The binder covers a patch on a CopG family ribbon-helix-helix protein from Nitrososphaeraceae, where a helix bearing both charged and hydrophobic side chains runs into a loop with exposed backbone. All structures and binding outcomes here are computed predictions, not measurements.

Target sequence: MKTATKRRKSATEGVTFRLPSDNLEQLCKEAETRQISVNTLVNQIVNEHLDWHLYAAQAKLYYVPKPFISRVLEKFTEQQLSELAEASAKKDFVDIGLLLRGEFTMSSFLSILENWSRISDIPYRAEEIENTQKIIIEHNMGSKYSYLFKEIYRLLLENSFETKAKFDITDNTIVLTFDQGARPLEKETEC

Starting binder: MEDVDASEADGLYRRLLLEFRDDDGDRYRIYAYGEDEDLSGLDKPDVMIYLVLEKRVGEDEWEVVRAVRVPGRASRLSTLALRRAIEER

The predicted pose of the binder on its target:
């Protein structure tokens, strides 16, 4: 469910920065390539830093090449991947989620899933029809990746959110479908 | 983390930060409590908040296990520590 803070639109304020001319030139060229203003590009960069990179190191995230991870995962059986998913979902991914967002709720989980996909250049699409969520992740990292992460997501949804999801996987895609029950934001009354 | 009586959080706004199970299948939850409706204290390093750990003891019944007072900068790591203390018993 949404929080009160999600209804507030950010006011804008002006500030002037001086940047190295080479950096400014490169920003202008990138903005032109993307067909957006330099102001828009700078705001995207700042938002990504404040929403993700500021916390990623604390959550012990780092970059590895996708093909290398795919080759590593191919060395494991599905049984071994199930065991890894159980260990990882209970400890690592809850901790990572908590550190990245300050909470680990359905809302923060879905936000992390989308932002992790975007930062990793993984196509991500979400559809909502009548409280049913359908999320499609086109990772292109092989069937073992699909299997591992479907198991991780299933365990997180079941253990942390009491939600059962239907999963459809291929060698390169994970589709998850679930009914999202709302948990209203609560204020403890004084009575 | 300063241990406090949970009554210090009476009348404050709260937000669910985490629900989890221990190895026996018992359910726990951690709420943050603060003065602001949007719980902005979670993002402000020197603003004090409360973290309250509860154990489910019946249908819609929760018992306080521990309550701590922490600055906002410590919220993420303190929440993690409260969860790990239950899991590592």
């Amino acid at each position: 469910m949404k929080t009160a803070t999600k209804r507030r639109k950010s006011a804008t304020e002006g500030v002037t920065f001086r940047l190295p001319s080479d950096n400014l030139e490169q920003l202008c060229k990138e903005a032109e390539t993307r067909q957006i203003s330099v102001n828009t590009l700078v705001n995207q960069i700042v938002n990504e830093h404040l929403d993700w990179h500021l916390y990623a190191a604390q959550a012990k995230l780092y970059y590895v090449p996708k093909p290398f991870i795919s080759r590593v995962l191919e060395k494991f059986t599905e049984q071994q991947l199930s065991e890894l998913a159980e260990a990882s979902a209970k400890k690592d991914f809850v901790d990572i989620g908590l550190l990245l967002r300050g909470e680990f709720t359905m809302s923060s989980f879905l936000s992390i899933l989308e932002n992790w996909s975007r930062i990793s250049d993984i196509p991500y699409r979400a559809e909502e029809i009548e409280n049913t969520q359908k999320i499609i992740i086109e990772h292109n990292m092989g069937s073992k990746y699909s299997y591992l992460f479907k198991e991780i997501y299933r365990l997180l949804l079941e253990n942390s959110f009491e939600t059962k999801a239907k999963f459809d996987i291929t060698d390169n895609t994970i589709v998850l479908t679930f009914d999202q029950g709302a948990r209203p934001l609560e204020k403890e009354t004084e009575c | 983390m300063e241990d406090v009586d949970a009554s210090e959080a009476d009348g404050l706004y709260r937000r669910l930060l985490l629900e989890f199970r221990d190895d026996d299948g018992d359910r726990y939850r951690i709420y943050a409590y603060g003065e602001d409706e949007d719980l902005s204290g979670l993002d402000k390093p020197d603003v004090m908040i409360y973290l309250v750990l509860e154990k489910r003891v019946g249908e819609d019944e929760w018992e306080v296990v521990r309550a701590v007072r922490v600055p906002g900068r410590a919220s993420r790591l303190s929440t993690l520590a409260l969860r790990r203390a239950i899991e590592e018993r």

Each step mutates the current lead, meaning the best design so far.

Step 1 changes Leu80 to Ile in the binder's helix, where the leucine rests against target Asp95. The complex is predicted to be more stable, so Ile80 is kept. It also reaches target Leu98 and Leu99, suggesting that its branching fits this hydrophobic patch better.

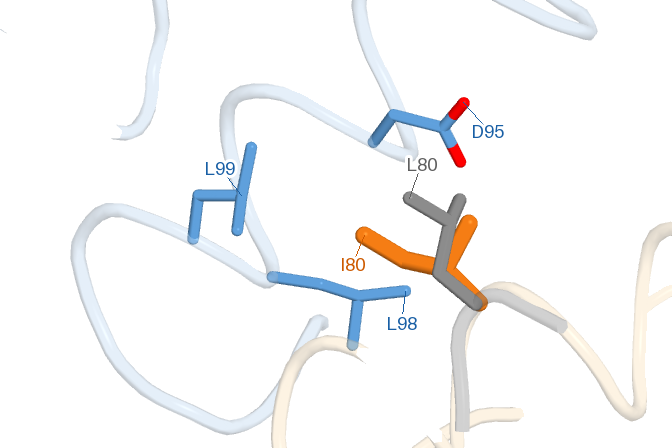
Leu80 to Ile beside target Asp95, Leu98 and Leu99, with the old side chain gray, the new one orange and target residues blue. The close-ups each come from a single predicted structure, whose polar contacts are dashed; the text counts only contacts that most of the models share.

Step 2 tries Leu16 to Met on the first strand, where the leucine only grazes target Glu103 and Thr105. The mutation is neutral for predicted binding and is dropped. Methionine makes the same marginal contacts.

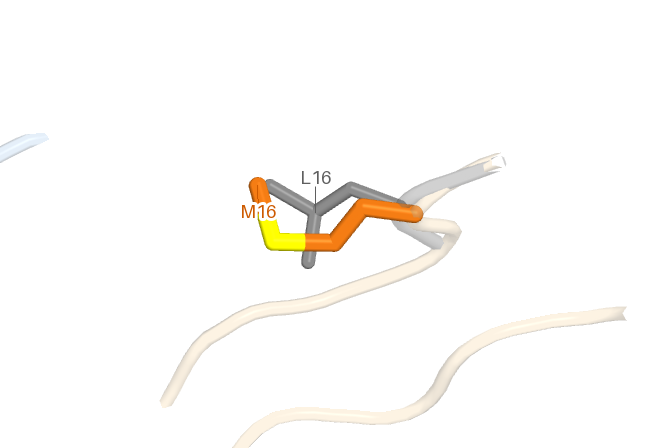
Leu16 to Met, with no target residue near enough to draw.

Step 3 changes Arg83 to His in the helix. The arginine hydrogen-bonds to the target backbone at Lys90 and Lys91, touches target Val94 and salt-bridges to target Asp95. The variant is expected to bind better and becomes the current lead. Histidine retains the Lys90 and Val94 contacts and hydrogen-bonds to Asp95, while binder Glu19 and Arg21 gain backbone hydrogen bonds to target Ser160 and Asn159, respectively. The shorter side chain may let the first strand settle closer.

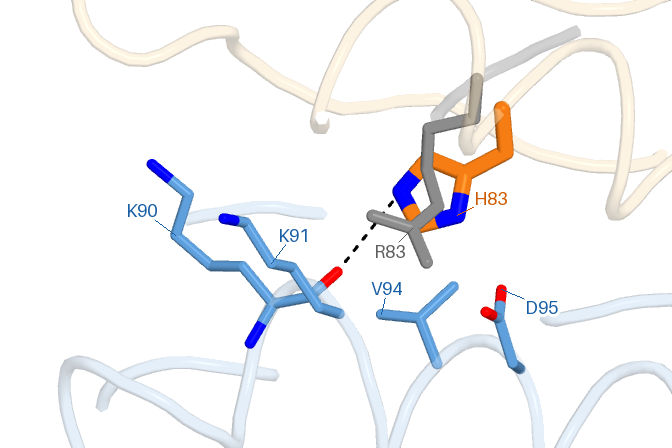
Arg83 to His with target Lys90, Lys91, Val94 and Asp95.

Step 4 takes Tyr31 to Arg, at a second-strand position with no lasting target contact. Modelled association is about the same, so tyrosine stays. The arginine merely brushes target Glu188, and a new backbone hydrogen bond from binder Arg21 to target Lys90 brings no evident benefit.

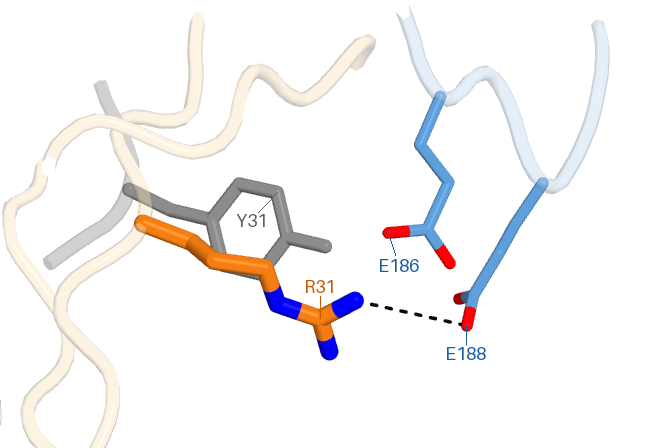
Tyr31 to Arg with target Glu186 and Glu188.

Step 5 changes Arg76 to Leu in the helix. The arginine lies against target Tyr55, Leu99, Arg101 and Gly102 and hydrogen-bonds to the target backbone at Leu99 and Leu100. The predicted complex is far less stable, and arginine stays. Leucine touches only target Leu98 and Leu99, the binder shifts, and its Arg21 loses the bond to target Asn159. Hydrophobic contact here apparently fails to replace the polar anchoring.

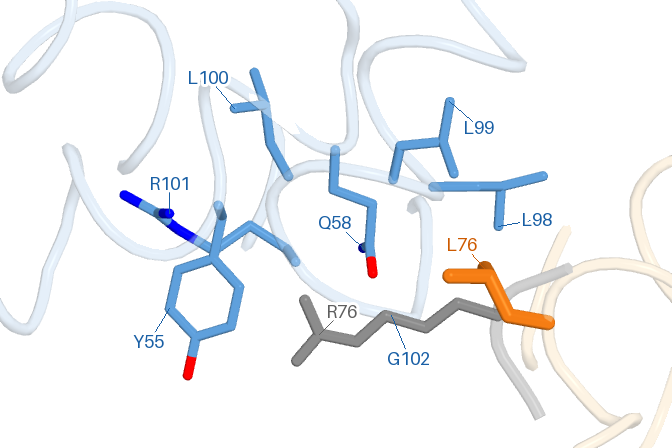
Arg76 to Leu with target Tyr55, Gln58 and Leu98 through Gly102.

Step 6 combines Glu87 to Leu and Glu88 to Asp in the helix. Glu87 leans on target Lys91, which Glu88 hardly reaches. The pair helps predicted binding, and both are carried forward. Leu87 maintains the packing, Asp88 forms a salt bridge with that lysine, and binder Arg84 now touches it too. Lysine offers a hydrocarbon stem and a charged tip, which may suit this pairing, though neither mutation can be credited alone.

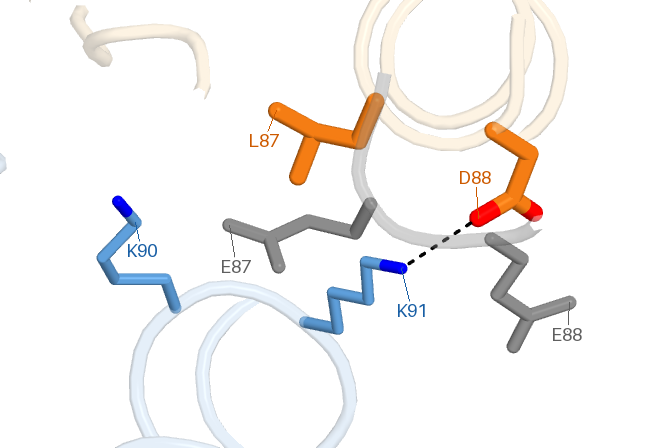
Glu87 to Leu and Glu88 to Asp with target Lys90 and Lys91.

Step 7 tries Leu18 to Phe on the first strand, where leucine nestles among target Val94, Leu98 and Phe104. This variant is expected to be far less able to bind and is discarded. The ring touches the same residues, but the strand's backbone bonds to target Asn159 and Ser160 disappear. The extra bulk probably props the strand away.

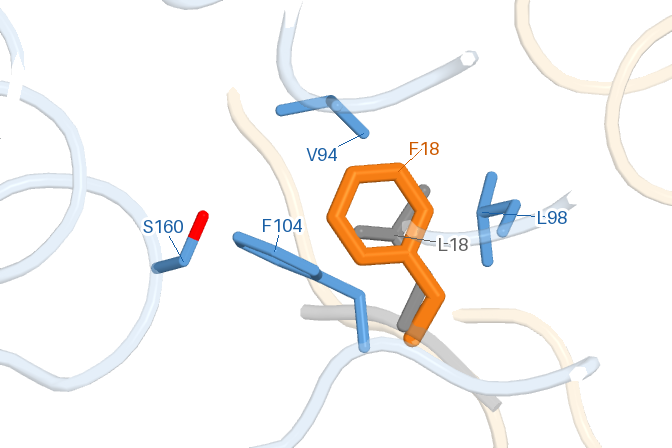
Leu18 to Phe with target Val94, Leu98, Phe104 and Ser160.

Step 8 pairs Arg15 to Glu on the first strand with Arg27 to Phe on the second. The arginines form salt bridges with target Glu103 and Glu162, respectively. The variant is predicted to associate less readily and is dropped. Glu15 now faces a like charge, Phe27 offers only packing, and the binder moves, loosening its Arg76 contacts. Poorer charge matching is a plausible cause despite new salt bridges elsewhere, but the mutations' effects cannot be separated.

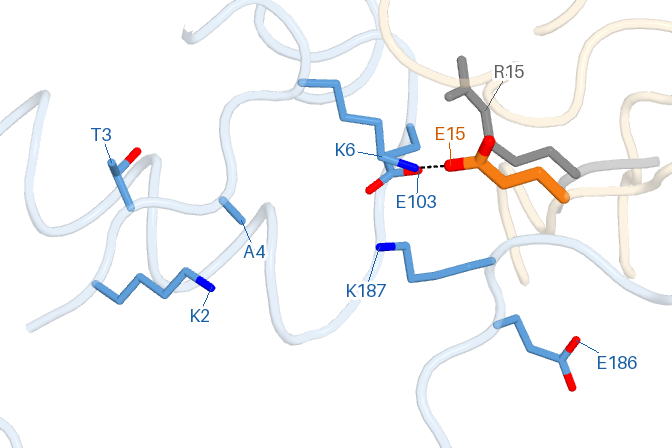
Arg15 to Glu with target residues including Lys2, Lys6 and Glu103.

Step 9 changes Arg27 to Lys, at the salt bridge to target Glu162. Computed stability is about unchanged, so arginine remains. Lysine preserves the bridge, suggesting that either positive side chain serves.

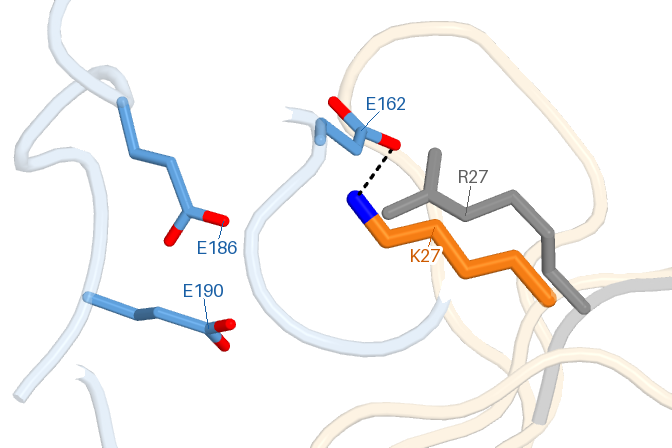
Arg27 to Lys with target Glu162, Glu186 and Glu190.

Step 10 combines Phe20 to Asp with Arg27 to Asn. Phe20, on the first strand, skims target Asn159, while Arg27 pairs with target Glu162. Predicted binding suffers badly, and neither is kept. The salt bridge goes, as do the hydrogen bonds from binder Arg21 to target Asn159 and binder His83 to target Asp95. Both new residues make only glancing contacts, and either could be responsible.

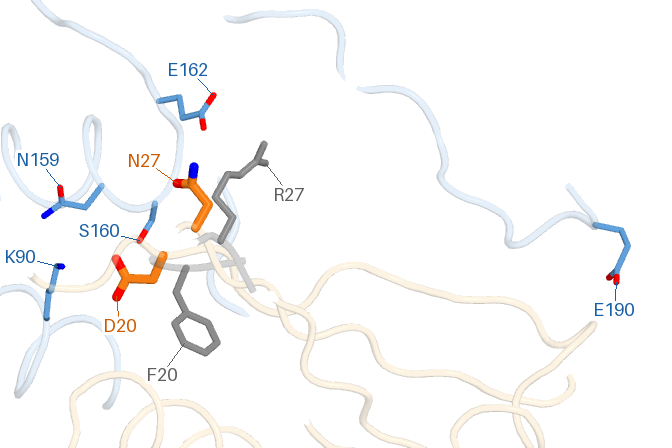
Phe20 to Asp and Arg27 to Asn with target Lys90, Asn159, Ser160 and Glu162.

Step 11 takes Arg14 to Lys on the first strand, where arginine lightly touches target Lys2. The variant is expected to bind about as well and is not adopted. New backbone hydrogen bonds to target Lys2 and Ala4 add little, perhaps because that chain end is flexible.

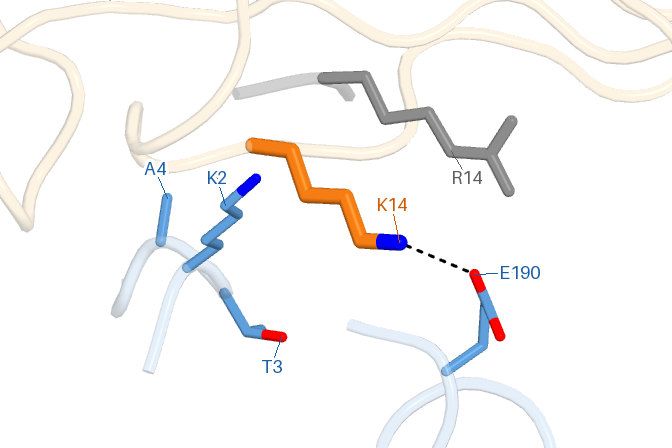
Arg14 to Lys with target Lys2, Thr3, Ala4 and Glu190.

Step 12 makes Phe20 to Asp alone, at the faint contact with target Asn159. Modelled association is far poorer, so phenylalanine stays. Aspartate scarcely engages the target, and binder Arg21 loses its links to target Asn159 and Glu162. This mutation is therefore damaging even with Arg27 intact. The ring's own target contacts don't explain why, but it may support the strand from within the binder.

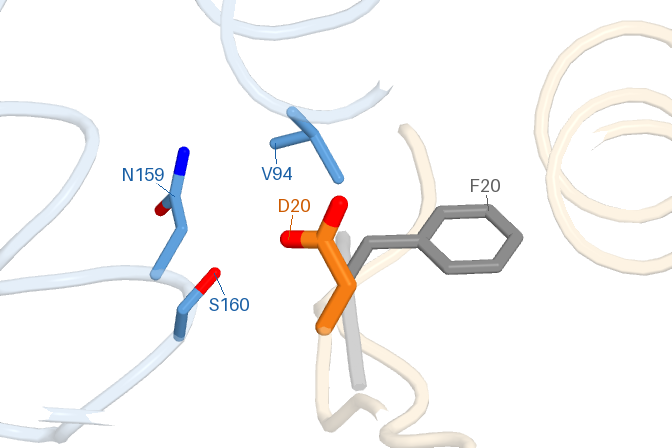
Phe20 to Asp with target Val94, Asn159 and Ser160.

Step 13 changes Leu17 to Tyr on the first strand. Leucine lies against target Glu103 and pairs backbone to backbone with target Phe104. The complex is predicted to be about as stable, leaving the current lead in place. Both contacts persist, as makes sense for an interaction built largely on backbone.

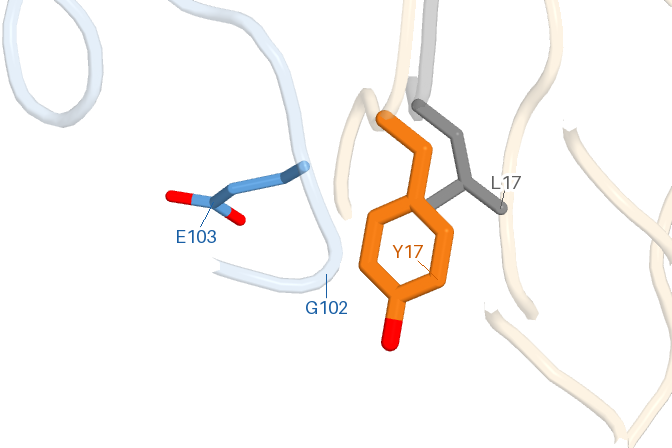
Leu17 to Tyr with target Gly102 and Glu103.

Step 14 tries Glu37 to Gln, at a loop position without a consistent target partner. It is neutral for computed binding and is set aside. Gln37 gains a backbone hydrogen bond with target Thr5, again near the possibly mobile chain end.

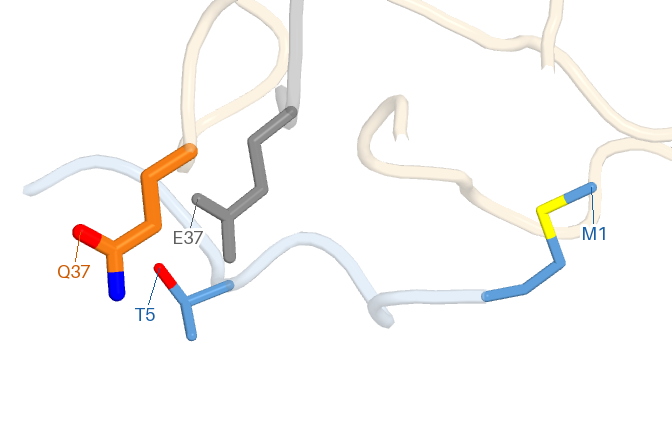
Glu37 to Gln with target Met1 and Thr5.

Step 15 combines Leu17 to Tyr with Arg76 to Thr. Leu17 adjoins target Glu103 and Phe104, while Arg76 grips target Tyr55 and Leu99 through Gly102. The variant is expected to bind about equally well and is not carried forward. Tyr17 keeps the old contacts, threonine touches target Leu98 and Leu99, and the binder repositions so that its Leu42 meets target Tyr55, Arg101 and Gly102. That substitute packing may compensate for the missing arginine.

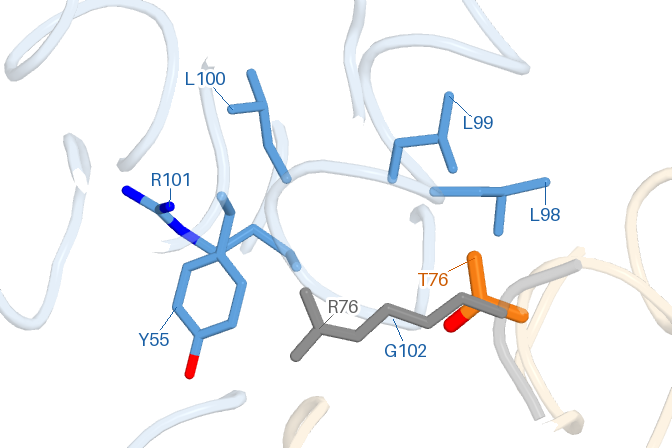
Arg76 to Thr with target Tyr55 and Leu98 through Gly102.

Step 16 pairs Arg27 to Lys with Arg56 to Asp. Arg27 bridges to target Glu162, whereas Arg56, on the third strand, has no regular contact. Predicted association is much the same, so the current lead stands. Lys27 holds the bridge and Asp56 stays unengaged. Binder Arg15 loses its bridge to target Glu103 at no apparent cost.

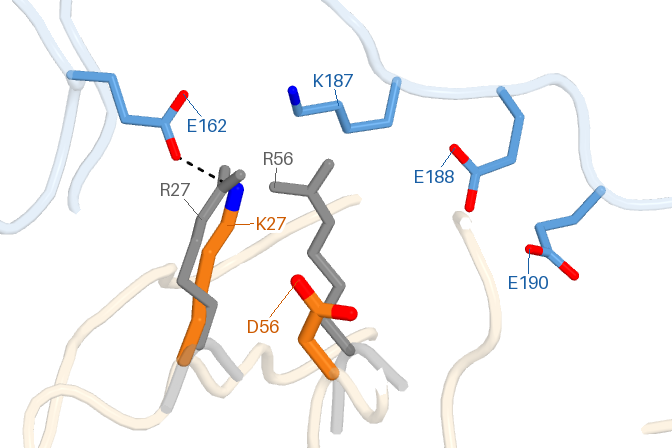
Arg27 to Lys and Arg56 to Asp with target Glu162, Lys187, Glu188 and Glu190.

Step 17 repeats Arg76 to Leu, now with Leu87 and Asp88 present and the arginine hydrogen-bonded to target Tyr55, Leu99 and Leu100. The modelled complex is again far less stable, and the mutation is rejected. Leucine touches target Leu98 and Leu99, but the shifted binder loses strand contacts with target Glu103 and Asn159. Binder Leu42 does not step in, which may explain the contrast with step 15.

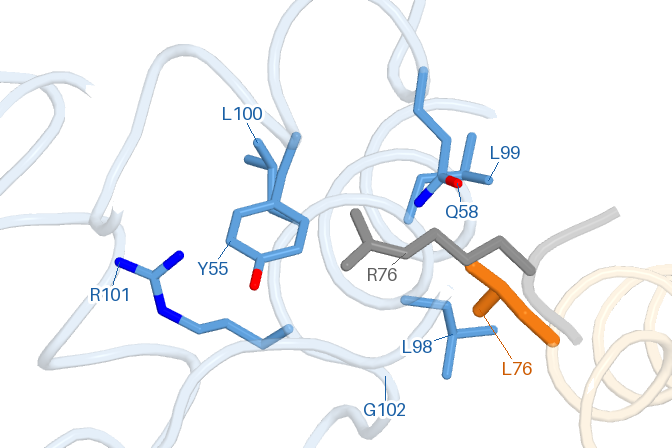
Arg76 to Leu with target Tyr55, Gln58 and Leu98 through Gly102.

The best design overall comes from step 6 and carries Leu80 to Ile, Arg83 to His, Glu87 to Leu and Glu88 to Asp. It is predicted to bind far better than the starting binder, with a confidently modelled interface.

Final binder: MEDVDASEADGLYRRLLLEFRDDDGDRYRIYAYGEDEDLSGLDKPDVMIYLVLEKRVGEDEWEVVRAVRVPGRASRLSTIALHRAILDR

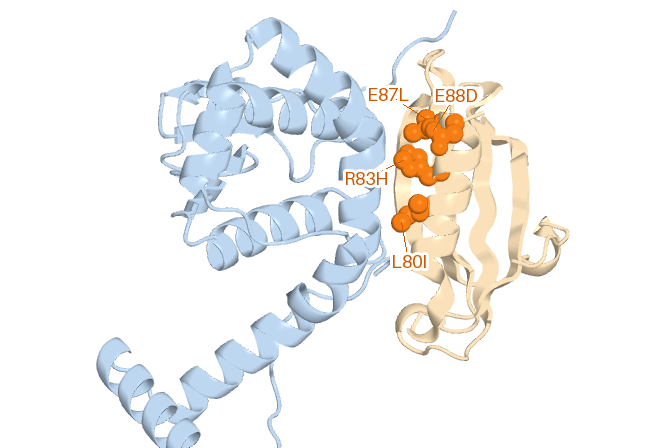
The final complex, with the target pale blue, the binder pale orange and the mutated side chains as orange spheres.

For this target, the predictions favor a helix and a strand working together. On the binder's helix, they favor branched, hydrophobic Ile80 against target Leu98 and Leu99, compact, polar His83 by target Asp95, and the Leu87 and Asp88 pair around target Lys91, with binder Arg84 bridging to target Asp92 and Asp95. Binder position 76 suits arginine's reach and hydrogen bonding. Leucine there fares badly, and threonine was tolerated in a Tyr17 variant where Leu42 covered the vacated surface.

On the binder's strands, the predictions favor leucine over a bulkier ring at 18, phenylalanine over aspartate at 20, backbone pairing from 17 to target Phe104, and probably a positive residue at 27 facing target Glu162. They argue against removing the positive charges at binder 15 and 27 together, and show no gain from extra bonds to the target's N-terminus. Above all, they disfavor disturbing the first strand's seating, since every large predicted loss came with a broken backbone bond between binder Arg21 and target Asn159.